Researcher: The target is the plasmid maintenance system killer protein from GvMRE, an endosymbiont of Glomus versiforme. The site is a mostly helical surface, with a little strand and loop.

Target sequence: MTAKKLFKDKDTEKVWNRIFVKKWSPSLQKKAWEEMTTLFAFAANLNQLKTIFGTDLEKLKGRRQGQHSIRVNDQFRLCFIWETGKVYQVELVDYHKERK

Starting nanobody: QVQLVESGGGLVQAGGTLKLSCAASGSTSRRPISAWYRQAPGKQRELVASINSNGITAYADSVKGRFTISKDNAENTLYLRMNSLKPEDTAVYYCKAILNPRSRRKSYWGQGTQVTVSS

The two are predicted to dock like this:
């Protein structure tokens, strides 16, 4: 059961569940959780997401084509698939380690 | 700084109605994006309903048709009217406000109000 899962990995799911993940700072996890609450609350309409997140929301290209991201801080993003009012495969990603 | 205070929770029999209020205080005269969440013991906090600055609403499937979110911008108050309540609606209900001007987004949570639906 892979393509339609809400979270891409267990660590992101732990952040959503308020379960501490040692590899990430507390402030990152709190911010990521807050951004996820907003993302899930307004996922039904992509134009609403664009209004809420502004320039922090980006449609991705290259190896992540078909995904969007929301900037969490200068280093991390939440990446996800948006399809027909639903969000899938949410992943907290170290953007400094990603190639464009 | 914004403070959110929920009220209106309580004990109600199945099939009953409750109206929750969330009063915003502290600063601000802008149009927040607002939502109600709930969390039952041992469960994840889940979205119940949301309303954006233009009044467009969204609802969780489990409450659609039974719950109504609304807001009164003049009173800085968010409401959740809950009809046809079921025992599975038992939870702590939280309001959330999102301030998203051209500065960075800030989210505020209330302390929660308990809703208990007995059969």
């Amino acid at each position: 059961m892979t393509a339609k899962k809400l979270f891409k990995d267990k660590d992101t799911e732990k952040v959503w569940n308020r379960i501490f993940v040692k590899k990430w700072s507390p402030s990152l996890q709190k911010k990521a959780w807050e951004e996820m609450t907003t993302l899930f609350a307004f996922a039904a309409n992509l134009n609403q997401l664009k209004t809420i997140f502004g320039t922090d929301l980006e449609k991705l290209k290259g190896r992540r084509q078909g995904q969007h991201s929301i900037r969490v801080n200068d280093q991390f993003r939440l990446c996800f698939i948006w399809e027909t009012g639903k969000v899938y495969q949410v992943e907290l990603v170290d953007y400094h380690k990603e190639r464009k | 700084q914004v403070q959110l205070v929920e009220s209106g929770g309580g004990l109600v029999q199945a099939g009953g109605t409750l109206k929750l209020s969330c009063a915003a205080s502290g600063s601000t005269s802008r149009r927040p994006i607002s939502a109600w969440y709930r969390q039952a013991p041992g469960k994840q906090r889940e979205l119940v309903a949301s309303i954006n600055s233009n009044g467009i609403t969204a609802y969780a499937d489990s409450v659609k048709g039974r719950f109504t979110i609304s807001k009164d911008n003049a009173e800085n108050t968010l409401y959740l009217r809950m009809n046809s309540l079921k025992p599975e609606d038992t939870a702590v209900y939280y309001c959330k406000a999102i301030l998203n001007p051209r500065s960075r987004r800030k989210s505020y949570w209330g302390q929660g109000t308990q809703v208990t639906v007995s059969s």

Modeller: Every statement about binding here rests on a predicted score for the interface, and the structures too are computed rather than measured. Numbering runs sequentially along each chain, without an antibody scheme. Each variant is made from and compared with the best design so far, the reference.

Researcher: What does N52L+R105Y+S107G do?

Modeller: It is predicted to bind worse. It makes CDR2 position 52 hydrophobic, while CDR3 trades a positive charge for an aromatic ring and gains a flexible glycine. Neither the start nor this variant can be placed reliably on the target, so contacts offer no explanation.

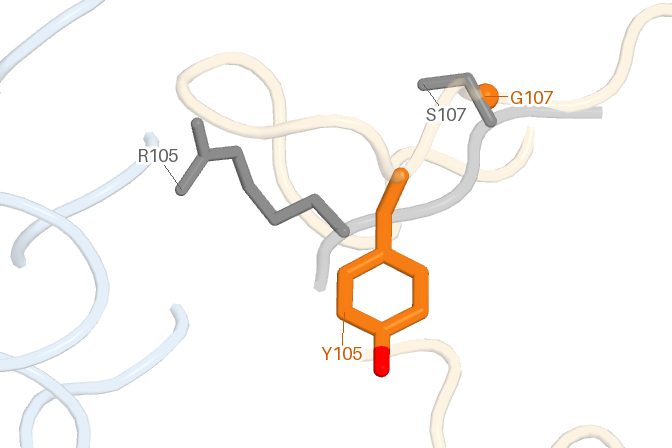
Close-up of R105Y+S107G with the old binder overlaid on the new pose, old side chains gray and new ones orange; target residues, blue elsewhere, are too distant to appear. In every panel, a dashed line is a polar contact in that particular model; a bond that most other predictions lack is treated as absent in the text.

Researcher: And I98Y alone?

Modeller: The predicted effect is negative. A branched aliphatic side chain in CDR3 becomes a larger aromatic one, and the binder's placement stays uncertain.

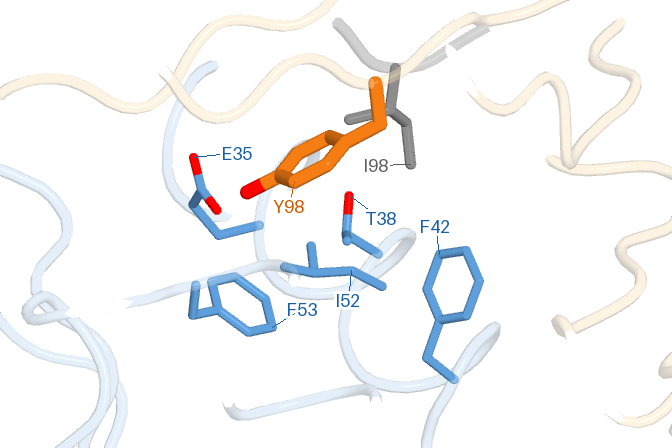
I98Y with target Glu35, Thr38, Phe42, Ile52 and Phe53.

Researcher: How about N52S+I98N+N100V?

Modeller: That variant is inferior by the score. It shortens a CDR2 side chain and, in CDR3, makes position 98 polar and position 100 hydrophobic. There is still no dependable complex to interpret.

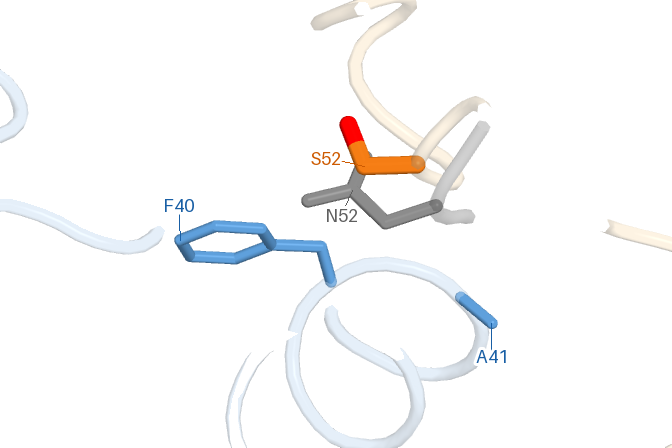
N52S with target Phe40 and Ala41, the old binder overlaid on the new pose.

Researcher: What comes of I33Y+R104L+R105N?

Modeller: A poorer predicted binder, so the start remains the reference. CDR1 gains an aromatic ring and CDR3 loses two positive charges, but without a settled pose the cause is unclear.

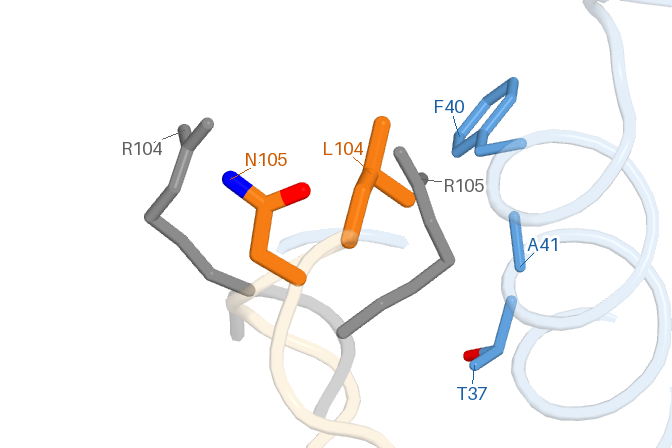
R104L+R105N with target Thr37, Phe40 and Ala41, the old binder overlaid on the new pose.

Researcher: What about P32I+S103G?

Modeller: It is predicted to bind better and becomes the reference. The binder now has a well-defined pose, although neither Ile32 in CDR1 nor Gly103 in CDR3 touches the target consistently. Removing proline and introducing glycine both relax backbone restrictions, so the loops may be freer to present other side chains. That is an inference, and the two mutations' contributions cannot be separated.

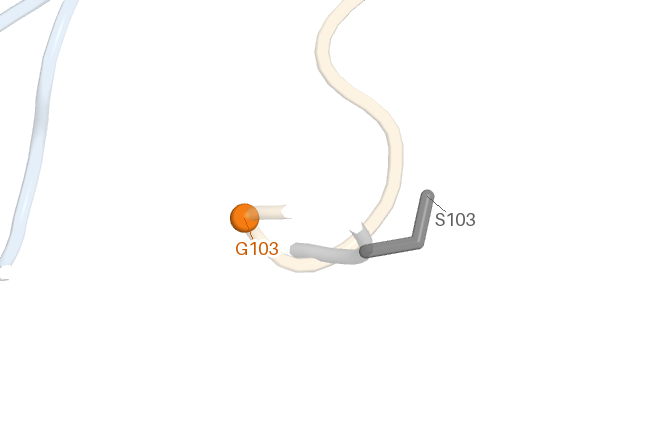
S103G with the old binder overlaid on the new pose and no target residue near enough to draw.

Researcher: From there, how does S34V+S50F+I56M fare?

Modeller: It is inferior by the score and is dropped. In the reference, CDR2 Ser50 hydrogen-bonds to the backbone of target Ala41 and rests against Phe42. CDR1 Ser34 just grazes target Phe42, as CDR2 Ile56 does target Gln48. The variant loses its reliable placement. Larger side chains may crowd this area, though no mutation is isolated.

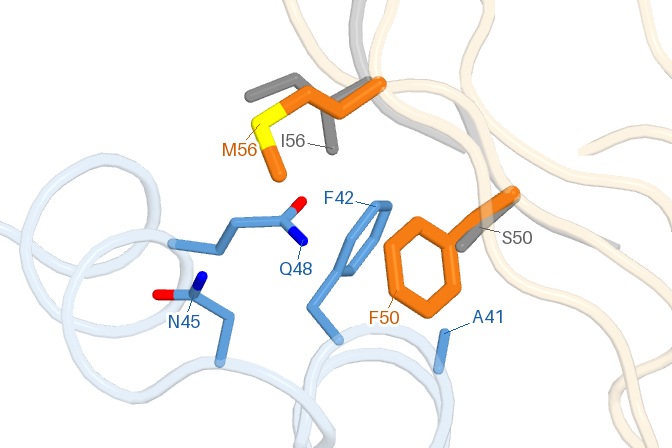
S50F+I56M overlaid on the reference pose, with target Ala41, Phe42, Asn45 and Gln48.

Researcher: And S34G by itself?

Modeller: It is predicted to bind far worse, so the binder keeps Ser34. The pose becomes uncertain, which losing a faint contact with target Phe42 hardly explains. Serine may instead help maintain the binder's local shape.

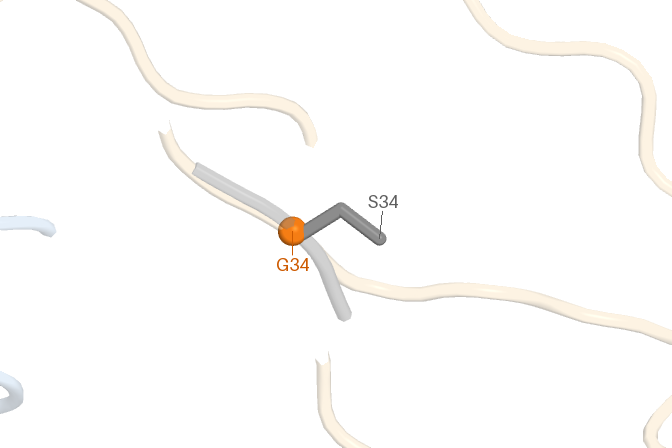
S34G overlaid on the reference pose, with no target residue within drawing distance.

Researcher: What happens with R105F?

Modeller: The predicted effect is strongly negative, and arginine stays. CDR3 Arg105 forms salt bridges with target Glu35 and Asp56 while lying against Ile52 and Phe53. With phenylalanine, no trustworthy pose remains. A ring could suit the hydrophobic neighbours but cannot pair with the acids, which suggests those salt bridges help anchor the binder.

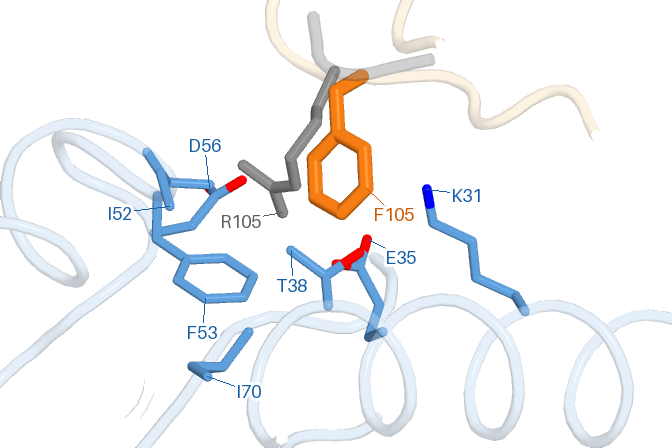
R105F overlaid on the reference pose, with target residues including Glu35, Ile52, Phe53 and Asp56.

Researcher: How does R104E+S107H compare?

Modeller: It is superior by the score, and both CDR3 mutations carry forward. Binder Ser107 only brushes target Glu34 and Thr38, whereas His107 lies against Glu34 and Glu35 and hydrogen-bonds to Glu35. Its longer, polar side chain plausibly suits this acidic patch. Binder position 104 has no persistent contact before or after, but its charge reversal could also contribute.

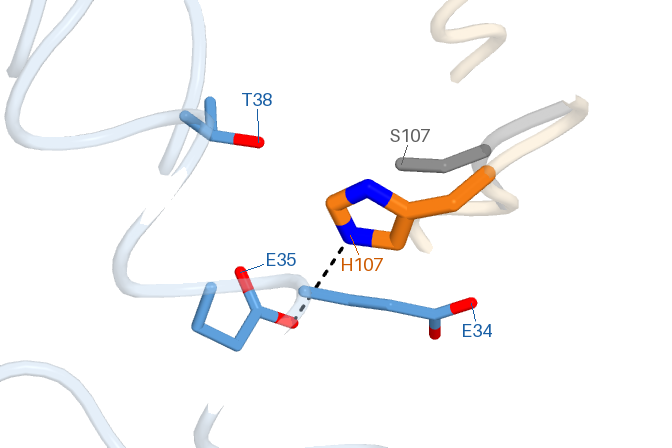
S107H with target Glu34, Glu35 and Thr38.

Researcher: What does S50L+R105K+H107K give?

Modeller: A far poorer predicted binder, which is discarded. In the reference, binder Ser50 touches target Phe42, binder Arg105 bridges the acids and bonds to the backbone of target Phe53, and binder His107 bonds to target Glu35. The variant has no clear placement. Lysine supplies positive charge, so shape and hydrogen-bond geometry may matter too, although the bulkier Leu50 could also be responsible.

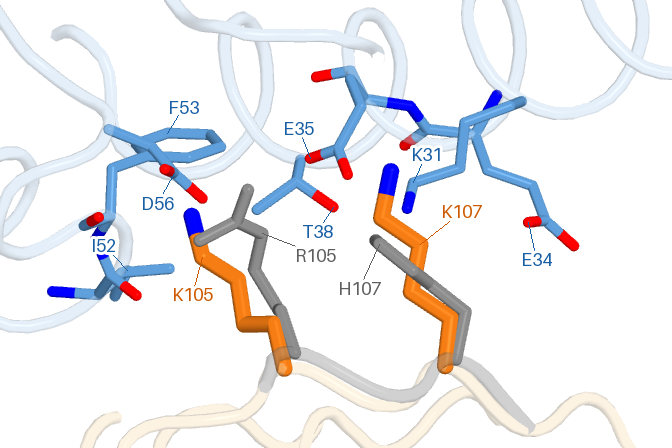
R105K+H107K overlaid on the reference pose, with target residues including Glu34, Glu35, Phe53 and Asp56.

Researcher: And N100R?

Modeller: The predicted effect is positive, making this the reference. CDR3 Asn100 has no lasting contact, while Arg100 hydrogen-bonds to the backbone of target Ile52 and Phe53. Arginine's length probably brings its donors to carbonyls that asparagine cannot reach.

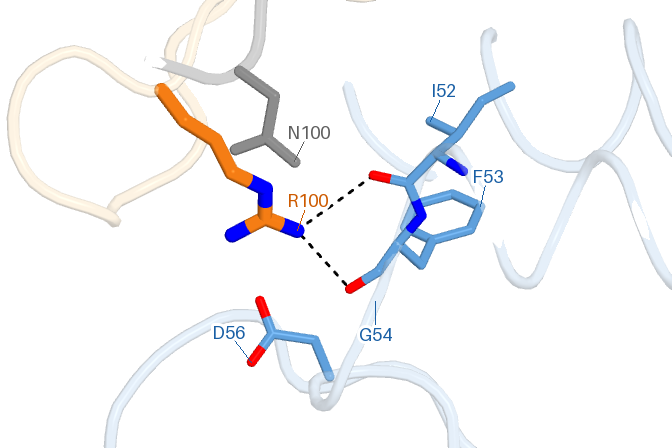
N100R with target Ile52, Phe53, Gly54 and Asp56.

Researcher: What about N52D+R105W?

Modeller: It is predicted to bind far worse and is not kept. Binder Asn52 in CDR2 has no regular contact to lose. Replacing Arg105, however, gives up the salt bridges to target Glu35 and Asp56 and the backbone bond to Phe53, and the pose becomes unreliable. This echoes R105F, though the added negative charge may also hurt.

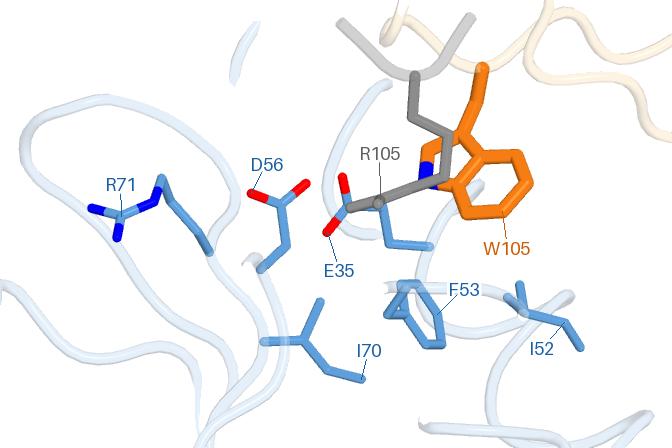
R105W with target Glu35, Ile52, Phe53, Asp56, Ile70 and Arg71.

Researcher: How does S34M+H107Y do?

Modeller: It is far inferior by the score, so the reference stands. Binder Tyr107 retains histidine's contacts with target Glu34 and Glu35 and adds packing and a hydrogen bond to Thr38. Binder position 34 has no stable contact in either design. The contacts do not explain the loss. A structural role for Ser34 would fit the valine, glycine and methionine variants, but tyrosine is not cleared.

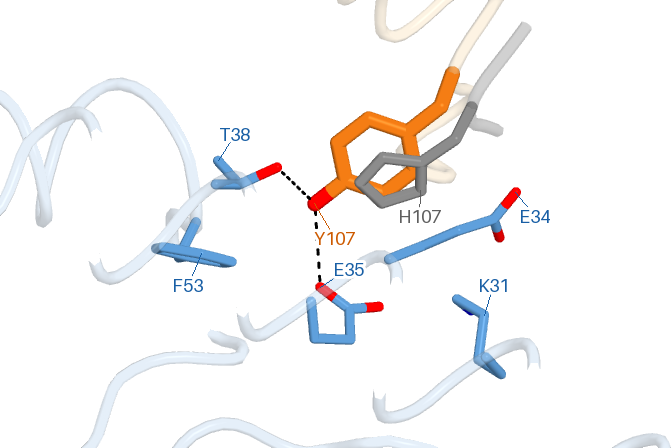
H107Y with target Lys31, Glu34, Glu35, Thr38 and Phe53.

Researcher: What is the effect of A58T?

Modeller: It gives a better predicted binder and is retained. CDR2 Ala58 does not reliably reach the target, whereas Thr58 sits against target Phe42 and hydrogen-bonds to Gln48. Threonine's methyl and hydroxyl seem suited to this boundary between nonpolar and polar surface. The gain comes despite binder Arg105 losing its backbone bond to target Phe53, and binder Arg45 approaching the like-charged target Arg18.

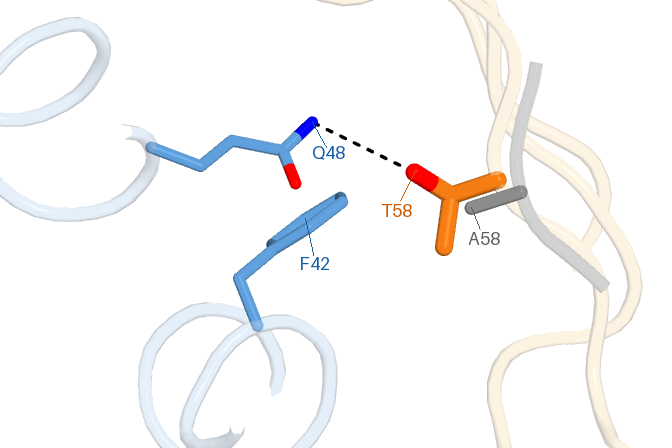
A58T with target Phe42 and Gln48.

Researcher: And I33Y+S50L?

Modeller: The predicted effect is strongly negative, and neither is kept. CDR1 Tyr33 preserves isoleucine's packing against target Phe42 and Ile52, and also touches and hydrogen-bonds to Thr38. Binder Leu50 meets Phe42, as serine does. Elsewhere, binder Leu47 loses contact with target Phe42, and binder Thr58 loses its bond to target Gln48. Extra bulk around Phe42 may displace these neighbours.

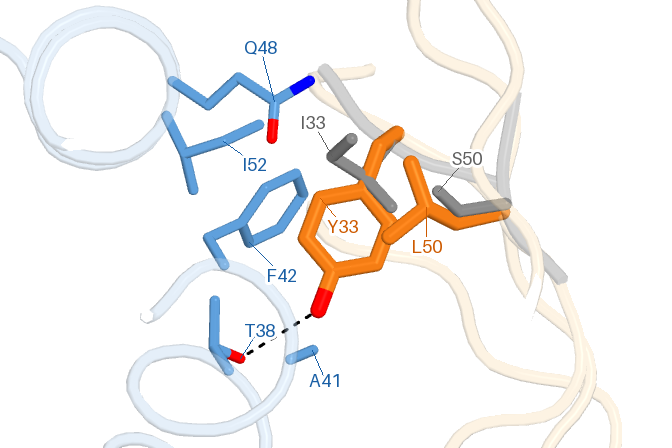
I33Y+S50L with target Thr38, Ala41, Phe42, Gln48 and Ile52.

Researcher: What happens with R30A+I33L+T57I?

Modeller: It is predicted to bind better and becomes the reference. Binder Leu33 meets target Phe42 and Ile52, as isoleucine does. Positions 30 in CDR1 and 57 in CDR2 make no consistent contact before or after, but binder Asn52 gains a hydrogen bond to target Gln48. A subtle repositioning of the loops is plausible, with no single mutation earning the credit.

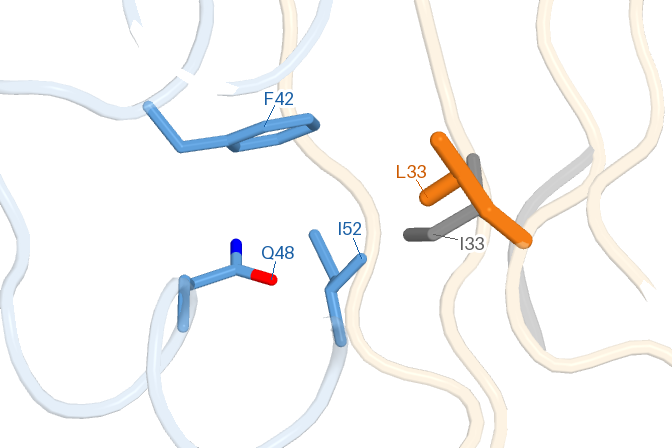
I33L with target Phe42, Gln48 and Ile52.

Researcher: Which design is best overall?

Modeller: That one, carrying R30A+P32I+I33L+T57I+A58T+N100R+S103G+R104E+S107H. It is predicted to bind far better than the start, with a confidently modelled interface.

Final sequence: QVQLVESGGGLVQAGGTLKLSCAASGSTSARILSAWYRQAPGKQRELVASINSNGIITYADSVKGRFTISKDNAENTLYLRMNSLKPEDTAVYYCKAILRPRGERKHYWGQGTQVTVSS

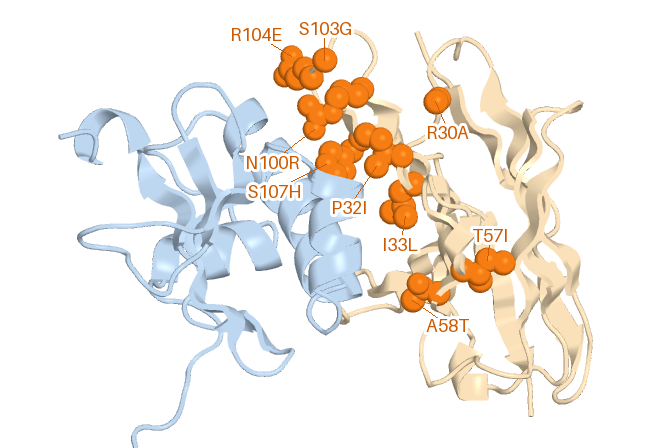
The whole final complex, target pale blue and binder pale orange, with side chains that differ from the start as orange spheres.

Researcher: So what does this target want from a binder?

Modeller: The predictions favor CDR3 hydrogen-bond donors facing the target's acids: arginine at 105 for Glu35 and Asp56, arginine at 100 for Asp56 and the Phe53 backbone, and histidine at 107 for Glu34 and Glu35.

Around target Phe42 and Ile52, they favor moderate aliphatic side chains, such as the binder's Ile32, Leu33 and Leu47, with the polar Asn52 and Thr58 bonding to target Gln48. The framework contributes too. Binder Tyr37, Lys96 and Trp109 hydrogen-bond along the target helix bearing Glu34, Thr37 and Thr38, while binder Gln44 and Arg45 lie against target Trp16 and Trp33.

They disfavor replacing binder Arg105 or Ser34. Enlarging Ser50 or placing tyrosine at 33 also looks unfavorable, though those changes appear only in combinations. Added contacts alone do not ensure better predicted binding, particularly when neighbouring ones are lost.